Minibinder design against a bacterial DUF4157 protein

The target was a bacterial protein containing a DUF4157 domain. Its site combined helical surface and adjoining loop, with charged side chains beside hydrophobic ones.

Target sequence: MIELLESWIDEINEAHKSDRRPCSVLQHQFEGYYRPELLRSSYFVVVKALPMPKMPELREAGLGDFLDNEDQLGGITYKDTYYLLPDVARDIGIHFHELVHVIQWRTLGARNFIQRYMEEIRRFGYSEKAPLEGMAYGLQRMFEKGVVSFDVEKKVVATL

Starting minibinder, 89 residues: MYILKNPEANRLLAAIIALIKSATPDSEGDLQQIFADLEEADLTPEDIQALEEAVFDFVVDTPGLSDDGDRIVERTLIHLKHLRIRRAQ

Here is the predicted structure of the unmutated complex.
């Protein structure tokens, strides 16, 4: 099931490769938080509808309620690429949030990230109580409050 | 939406958008001219903030920019930020 989901994710990212934009366009906003090399190797895509997996194995794993509430999501991160609805894409705090997930994907590797994320969603729901989501929300709030800049990648790696 | 209150800012925004759309590896001279025009323009920090927002809105609304277009976006937003900070002093 994890291999099926990863293959689907790779297909989605490949299908949007001509429409994605490097996060280096956000460098002016993220100076001191995200390293330039991370921004150059991360991407976002503005989409009319978030790409969500539809494979029945996810429902069998107990993720049906999460999948049925996709209209509650403004964005989603798959490996080095995140997808945002248009109104959400104007919110720099959301970009900050999704880049935390890019680091989590990169640091854990795709298989381990998928496995941990699914376990956390089953245990805690899609909420800040899920540790991977909680980390992204907590760091986003620090950025939005204007705390002195800090190396986000280093902090995420140390906390994982 | 790219219509700004300051007419000079509107003209510069249109020039920025045109360059982003037509960007090639040879666009450096045109980009430097835009930066010079921005420095000379009678723009308040609020006008420059509105330019930054309009450029970012254009980026959000426009899929399929070239690598050269994305590079111009990055450099322009950095330039606008630094200009705004200088004029706020």
């Amino acid at each position: 099931m994890i291999e099926l989901l990863e293959s689907w994710i790779d297909e989605i990212n490949e299908a949007h490769k001509s429409d994605r934009r490097p996060c280096s366009v956000l460098q002016h906003q993220f100076e001191g938080y995200y390293r330039p090399e991370l921004l150059r190797s991360s991407y976002f895509v503005v989409v009319k509808a978030l790409p969500m997996p539809k494979m029945p194995e996810l429902r069998e794993a107990g993720l049906g309620d999460f999948l049925d509430n996709e209209d509650q999501l403004g964005g989603i991160t798959y490996k080095d690429t995140y997808y945002l609805l248009p109104d959400v894409a104007r919110d720099i705090g959301i970009h900050f949030h999704e880049l935390v997930h890019v680091i989590q994907w990169r640091t854990l590797g795709a298989r381990n990230f998928i496995q941990r994320y699914m376990e956390e969603i089953r245990r805690f729901g899609y909420s800040e109580k899920a540790p991977l989501e909680g980390m992204a929300y907590g760091l986003q709030r620090m950025f939005e409050k204007g705390v002195v800049s800090f190396d986000v990648e280093k902090k995420v790696v140390a906390t994982l | 939406m790219y219509i700004l209150k300051n007419p000079e800012a509107n003209r510069l925004l249109a020039a920025i958008i045109a360059l982003i759309k037509s960007a090639t590896p040879d666009s450096e001279g045109d980009l430097q001219q835009i930066f010079a025009d921005l420095e000379e323009a009678d723009l308040t920090p609020e006008d420059i903030q509105a330019l930054e927002e309009a450029v970012f809105d254009f980026v959000v609304d426009t899929p399929g920019l070239s690598d050269d277009g994305d590079r111009i976006v990055e450099r322009t937003l950095i330039h606008l930020k630094h200009l705004r900070i200088r004029r706020a002093q």

The binder's third helix lay against target Leu26, Ala89 and Arg90, the following loop passed target Arg21, and the fourth helix ran along the target from Arg21 to Glu31. All structures and binding outcomes here were computed, and none was measured. Each candidate was made from the best design so far, the incumbent, and compared with it. Residues belong to the binder unless marked as the target's.

1. Glutamine was tried in place of Gly64, a loop residue that grazed target Ser18, Asp19 and Arg21. Predicted binding was greatly reduced. Although the glutamine rested on target Asp19, the loop may have needed glycine's backbone freedom.

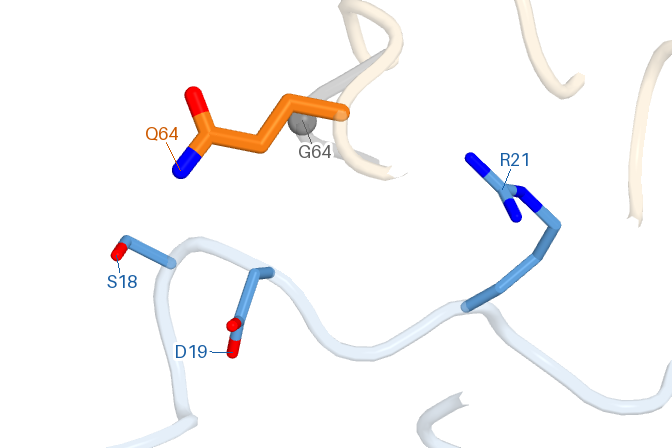
Glutamine in place of Gly64 near target Ser18, Asp19 and Arg21, with the old residue gray, the new orange and the target's blue. Here and below, any dashes link polar atoms that lie close in one sampled model; the text counts only contacts that most of the models share.

2. Asparagine went in place of Asp57, lysine in place of Glu74 and serine in place of Leu77. The originals met target Arg90 (by a salt bridge), Ser24 and His28, respectively. The candidate was predicted to bind worse. Lys74 hydrogen-bonded to target Gln27, but the salt bridge disappeared and Ile78 left target His28, losses that perhaps outweighed the gains.

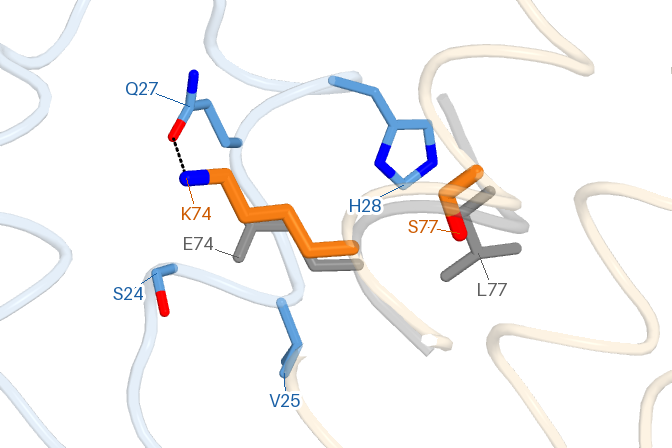
Lysine in place of Glu74 and serine in place of Leu77, near target Ser24, Gln27 and His28.

3. This candidate had tryptophan in place of both Asp61 and Leu77, and serine in place of Asp70. Asp61 and Asp70 had formed salt bridges with target Arg90 and Arg21, while Leu77 touched target His28. The set was computed to be strongly unfavorable. No reliable binding arrangement emerged, possibly because two charge pairs were removed as bulk was added.

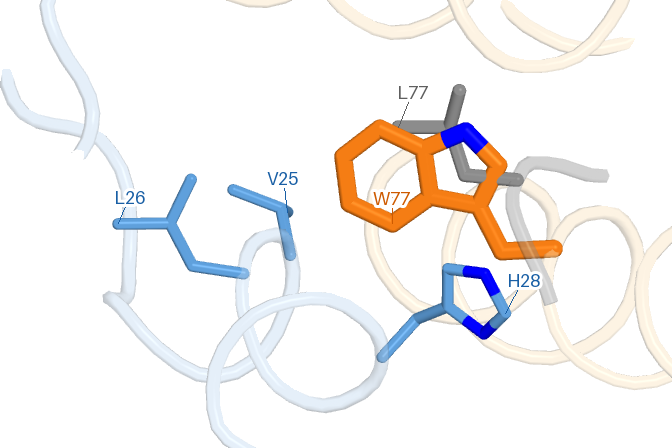
Tryptophan in place of Leu77, beside target Val25, Leu26 and His28.

4. The mutations were isoleucine in place of Thr62, leucine in place of Pro63 and phenylalanine in place of Leu77. Thr62's backbone had hydrogen-bonded to target Arg21, Pro63 skimmed target Asp19 and Arg21, and Leu77 met target His28. Predicted binding fell sharply. The binder's placement became uncertain, and either the altered loop or the larger ring could have been responsible.

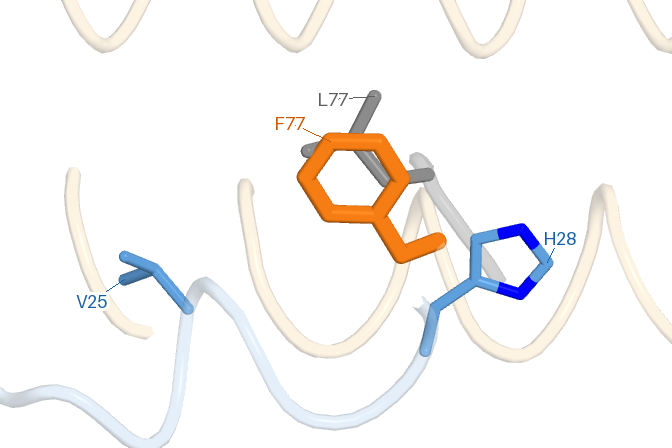
Phenylalanine in place of Leu77, beside target Val25 and His28.

5. Glutamate stood in place of Asp70, and tyrosine in place of Glu74. Asp70 had paired with target Arg21 and touched target Pro22 and Val25, while Glu74 lay on target Ser24. The candidate was predicted to bind far worse. It had no dependable pose, so contacts could not explain why.

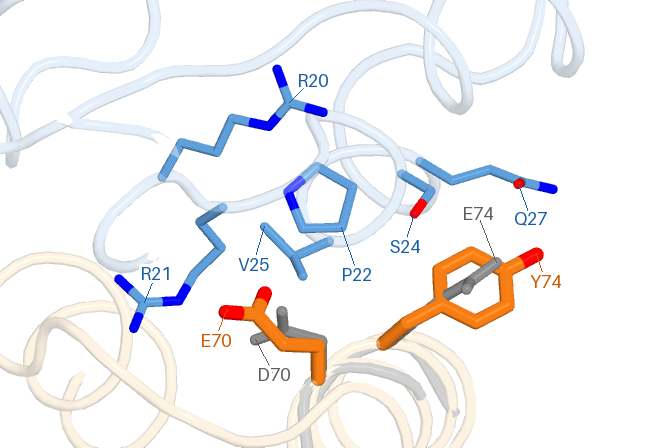
Glutamate in place of Asp70 and tyrosine in place of Glu74, laid onto the earlier pose near target Arg21, Ser24 and Val25.

6. Tyrosine was put in place of Phe56, which leaned on target Leu26 and Arg90, and glutamate in place of Asp61, that arginine's salt-bridge partner. The pair was computed to be highly unfavorable. Those contacts survived, and Tyr56 added hydrogen bonds to target His95 and the backbone of target Ala89, though Val60 left target Arg90. Burying a hydroxyl may have cost more than its bonds repaid, but neither mutation was tested alone.

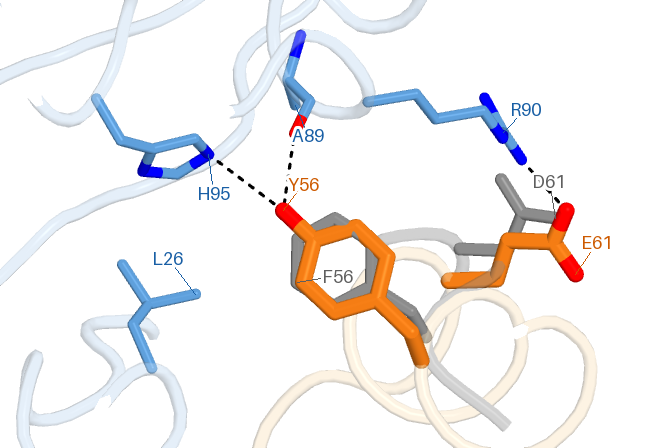
Tyrosine in place of Phe56 and glutamate in place of Asp61, with target Leu26, Ala89, Arg90 and His95.

7. Valine was tried in place of Leu65, a loop residue resting against target Arg21. Predicted binding was greatly improved, and this candidate became the incumbent. Valine touched the same arginine, leaving the gain unexplained by contacts; leucine may have suited the loop poorly.

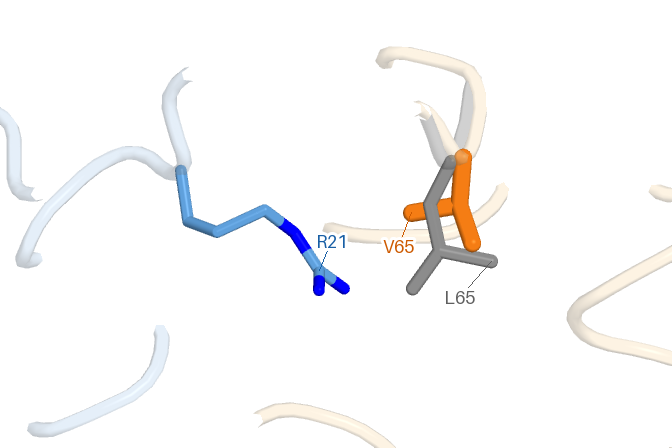
Valine in place of Leu65, beside target Arg21.

8. This candidate carried tryptophan in place of Phe56, aspartate in place of Val59 and tyrosine in place of Ile78. Phe56 had contacted target Leu26 and Arg90, Val59 held target Arg21 through packing and a backbone hydrogen bond, and Ile78 met target Gln27 and His28. It was predicted to bind much worse. The complex could not be modelled with confidence, perhaps owing to crowding or a partly buried charge.

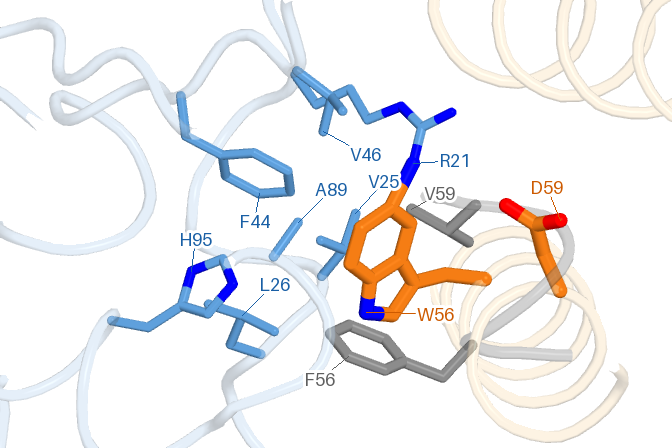
Tryptophan in place of Phe56 and aspartate in place of Val59, near target Arg21, Leu26 and Ala89.

9. Lysine went in place of Val65, which touched target Arg21. Predicted binding was essentially unchanged, and valine stayed. Lysine found no lasting partner, but Thr62 and Gly64 gained hydrogen bonds to target Arg21 and Asp19, respectively, while Asp70 left target Val25. Direct contact from position 65 therefore seemed dispensable.

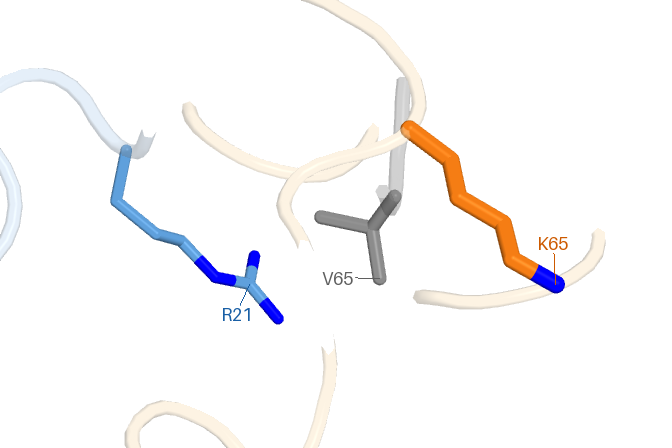
Lysine in place of Val65, beside target Arg21.

10. The mutations were glutamate in place of Ala36, aspartate in place of Gly64 and arginine in place of His82. Ala36 had no stable target contact, Gly64 brushed target Ser18 and Asp19, and His82 grazed target Glu31. Together they were computed to be very unfavorable. None made a firm contact, and Val60 lost target Val46. Replacing glycine was again a plausible cause, here with an acid near target Asp19.

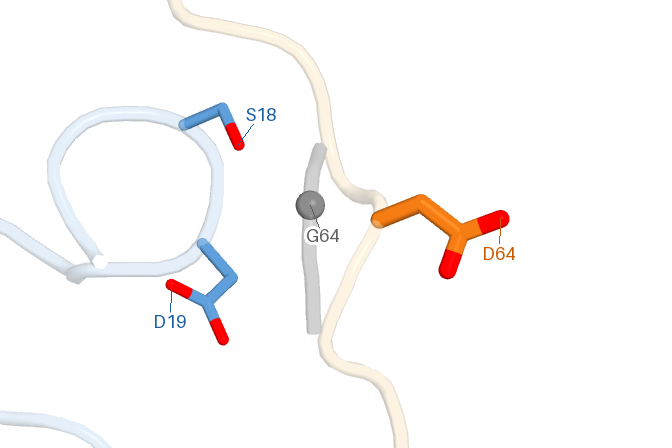
Aspartate in place of Gly64, near target Ser18 and Asp19.

11. Isoleucine was tried in place of Leu77, which lay against target His28. This mutation greatly reduced predicted binding. No trustworthy pose remained; branching next to the backbone may have fitted the helix or the interface badly.

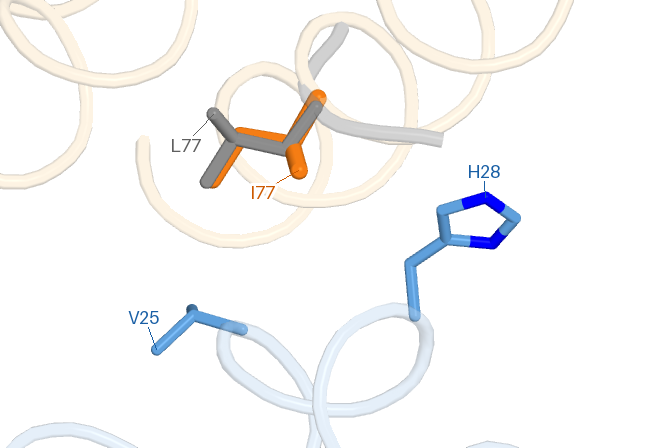
Isoleucine in place of Leu77, beside target Val25 and His28.

12. Tryptophan stood in place of Phe56, isoleucine in place of Val59 and phenylalanine in place of Gly64. Phe56 had met target Leu26 and Arg90, Val59 held target Arg21, and Gly64 skimmed target Ser18 and Asp19. The candidate was predicted to bind far worse. Positions 56 and 59 kept their partners, and Trp56 added contact with target His95 and a hydrogen bond to target Arg90's backbone, while Val60 lost target Val46. Glycine's removal was a likely contributor, though not isolated here.

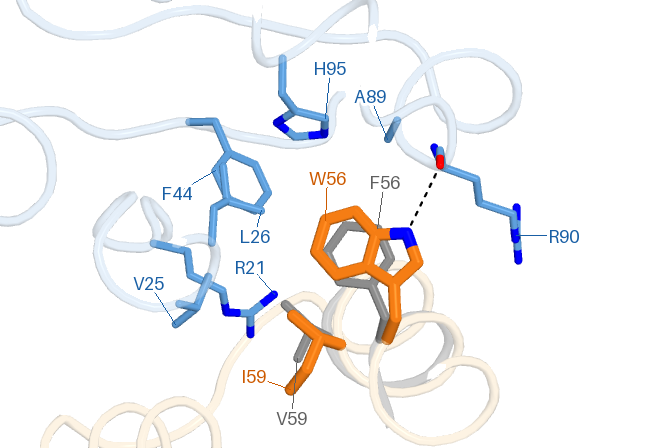
Tryptophan in place of Phe56 and isoleucine in place of Val59, near target Arg21, Leu26, Arg90 and His95.

13. Histidine went in place of Asp57, which formed a salt bridge with target Arg90, and glycine in place of Leu77, which touched target His28. The pair was computed to be favorable and joined Val65 in the incumbent. His57 lay against the arginine, while Gly77 hardly reached target His28. Phe56 gained target Ile92, Val60 traded target Val46 for target Phe44, and Ile78 loosened its contacts. The binder may have settled differently, but neither mutation could be credited alone.

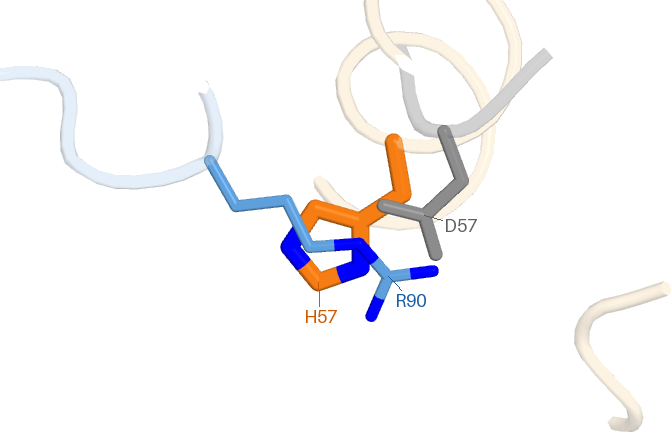
Histidine in place of Asp57, beside target Arg90.

14. This candidate had glutamate in place of Asp61, and arginine in place of both Glu74 and Lys81. Asp61 had paired with target Arg90 and Glu74 touched target Ser24, while Lys81 paired with target Glu31 and hydrogen-bonded to target His28's backbone. Predicted binding was reduced. Both salt bridges persisted, but Arg81 lacked that hydrogen bond, one possible reason for the decline.

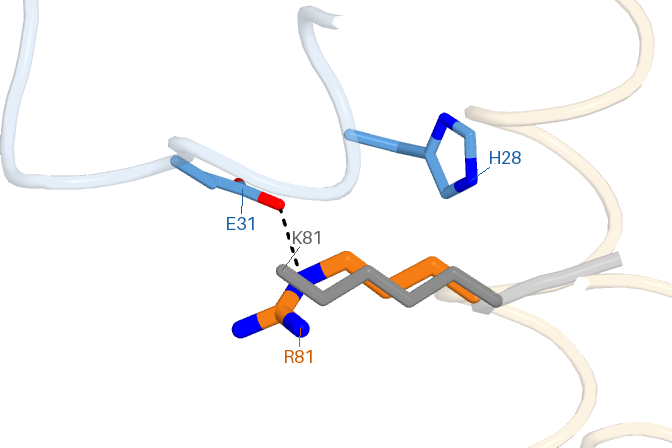
Arginine in place of Lys81, with target His28 and Glu31.

15. The mutations were tyrosine in place of Asp70, valine in place of Thr76 and phenylalanine in place of Ile78. Asp70 had paired with target Arg21 and touched target Pro22 and Val25, Thr76 had no consistent target contact, and Ile78 grazed target Gln27 and His28. Predicted to bind better, this candidate became the incumbent. Tyr70 covered the same three residues without a salt bridge, Phe78 settled onto target Gln27 and His28, and Val76 remained unengaged. Target Arg21 exchanged a hydrogen bond with Thr62's backbone for one with Val60's. Broader aromatic packing probably helped, although the contributions were not separated.

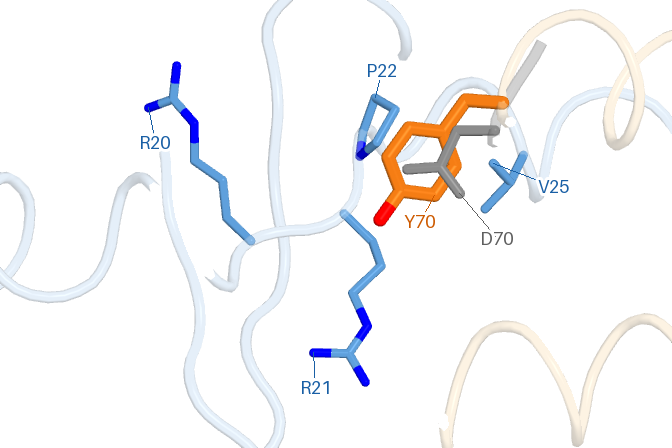
Tyrosine in place of Asp70, near target Arg21, Pro22 and Val25.

16. Valine was tried in place of Glu74, which touched and hydrogen-bonded to target Ser24. The mutation was computed to be strongly unfavorable. The binder adopted a different pose, with Val74 against target Leu26 and Gln29, suggesting that glutamate had helped align the helix.

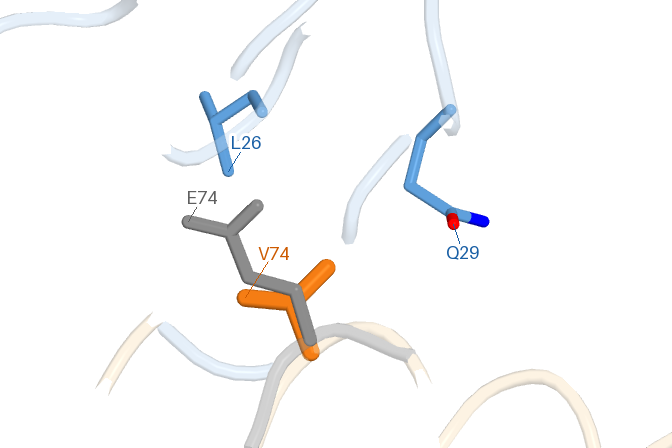
Valine in place of Glu74 near target Leu26 and Gln29, with the old binder laid onto the new pose.

The best design was candidate 15, predicted to bind far better than the start, with a confidently modelled interface. It carried His57, Val65, Tyr70, Val76, Gly77 and Phe78.

Final sequence: MYILKNPEANRLLAAIIALIKSATPDSEGDLQQIFADLEEADLTPEDIQALEEAVFHFVVDTPGVSDDGYRIVERVGFHLKHLRIRRAQ

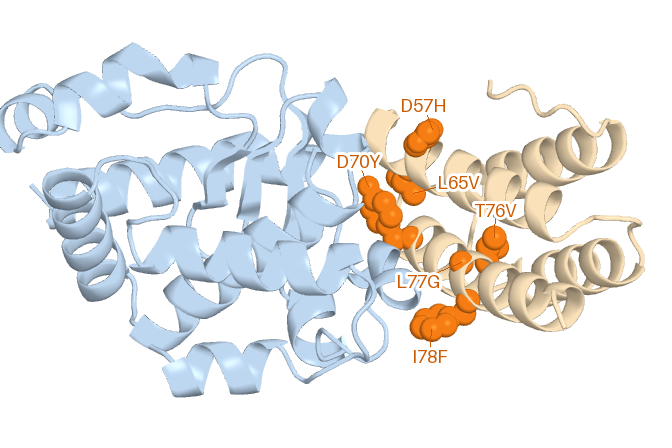
The final complex, with the target pale blue, the binder pale orange and side chains differing from the start as orange spheres.

On the third helix, the predictions favored phenylalanine at 56 against target Leu26 and Arg90, with histidine at 57 and aspartate at 61 engaging that arginine. Valines at 59 and 60 supplied compact packing and backbone hydrogen bonds to target Arg21. The loop fared best with glycine at 64, and with valine or lysine rather than leucine at 65.

On the fourth helix, they favored a combination of aromatic rings at 70 and 78, valine at 73 against target Val25, glutamate at 74 for target Ser24, glycine at 77, and lysine at 81 for target His28 and Glu31. The clearest things to avoid, each tested alone, were glutamine at 64, valine at 74 and isoleucine at 77. Larger rings at 56 and aromatics at 77 appeared only in unfavorable combinations, and extra hydrogen bonds did not reliably improve predicted binding.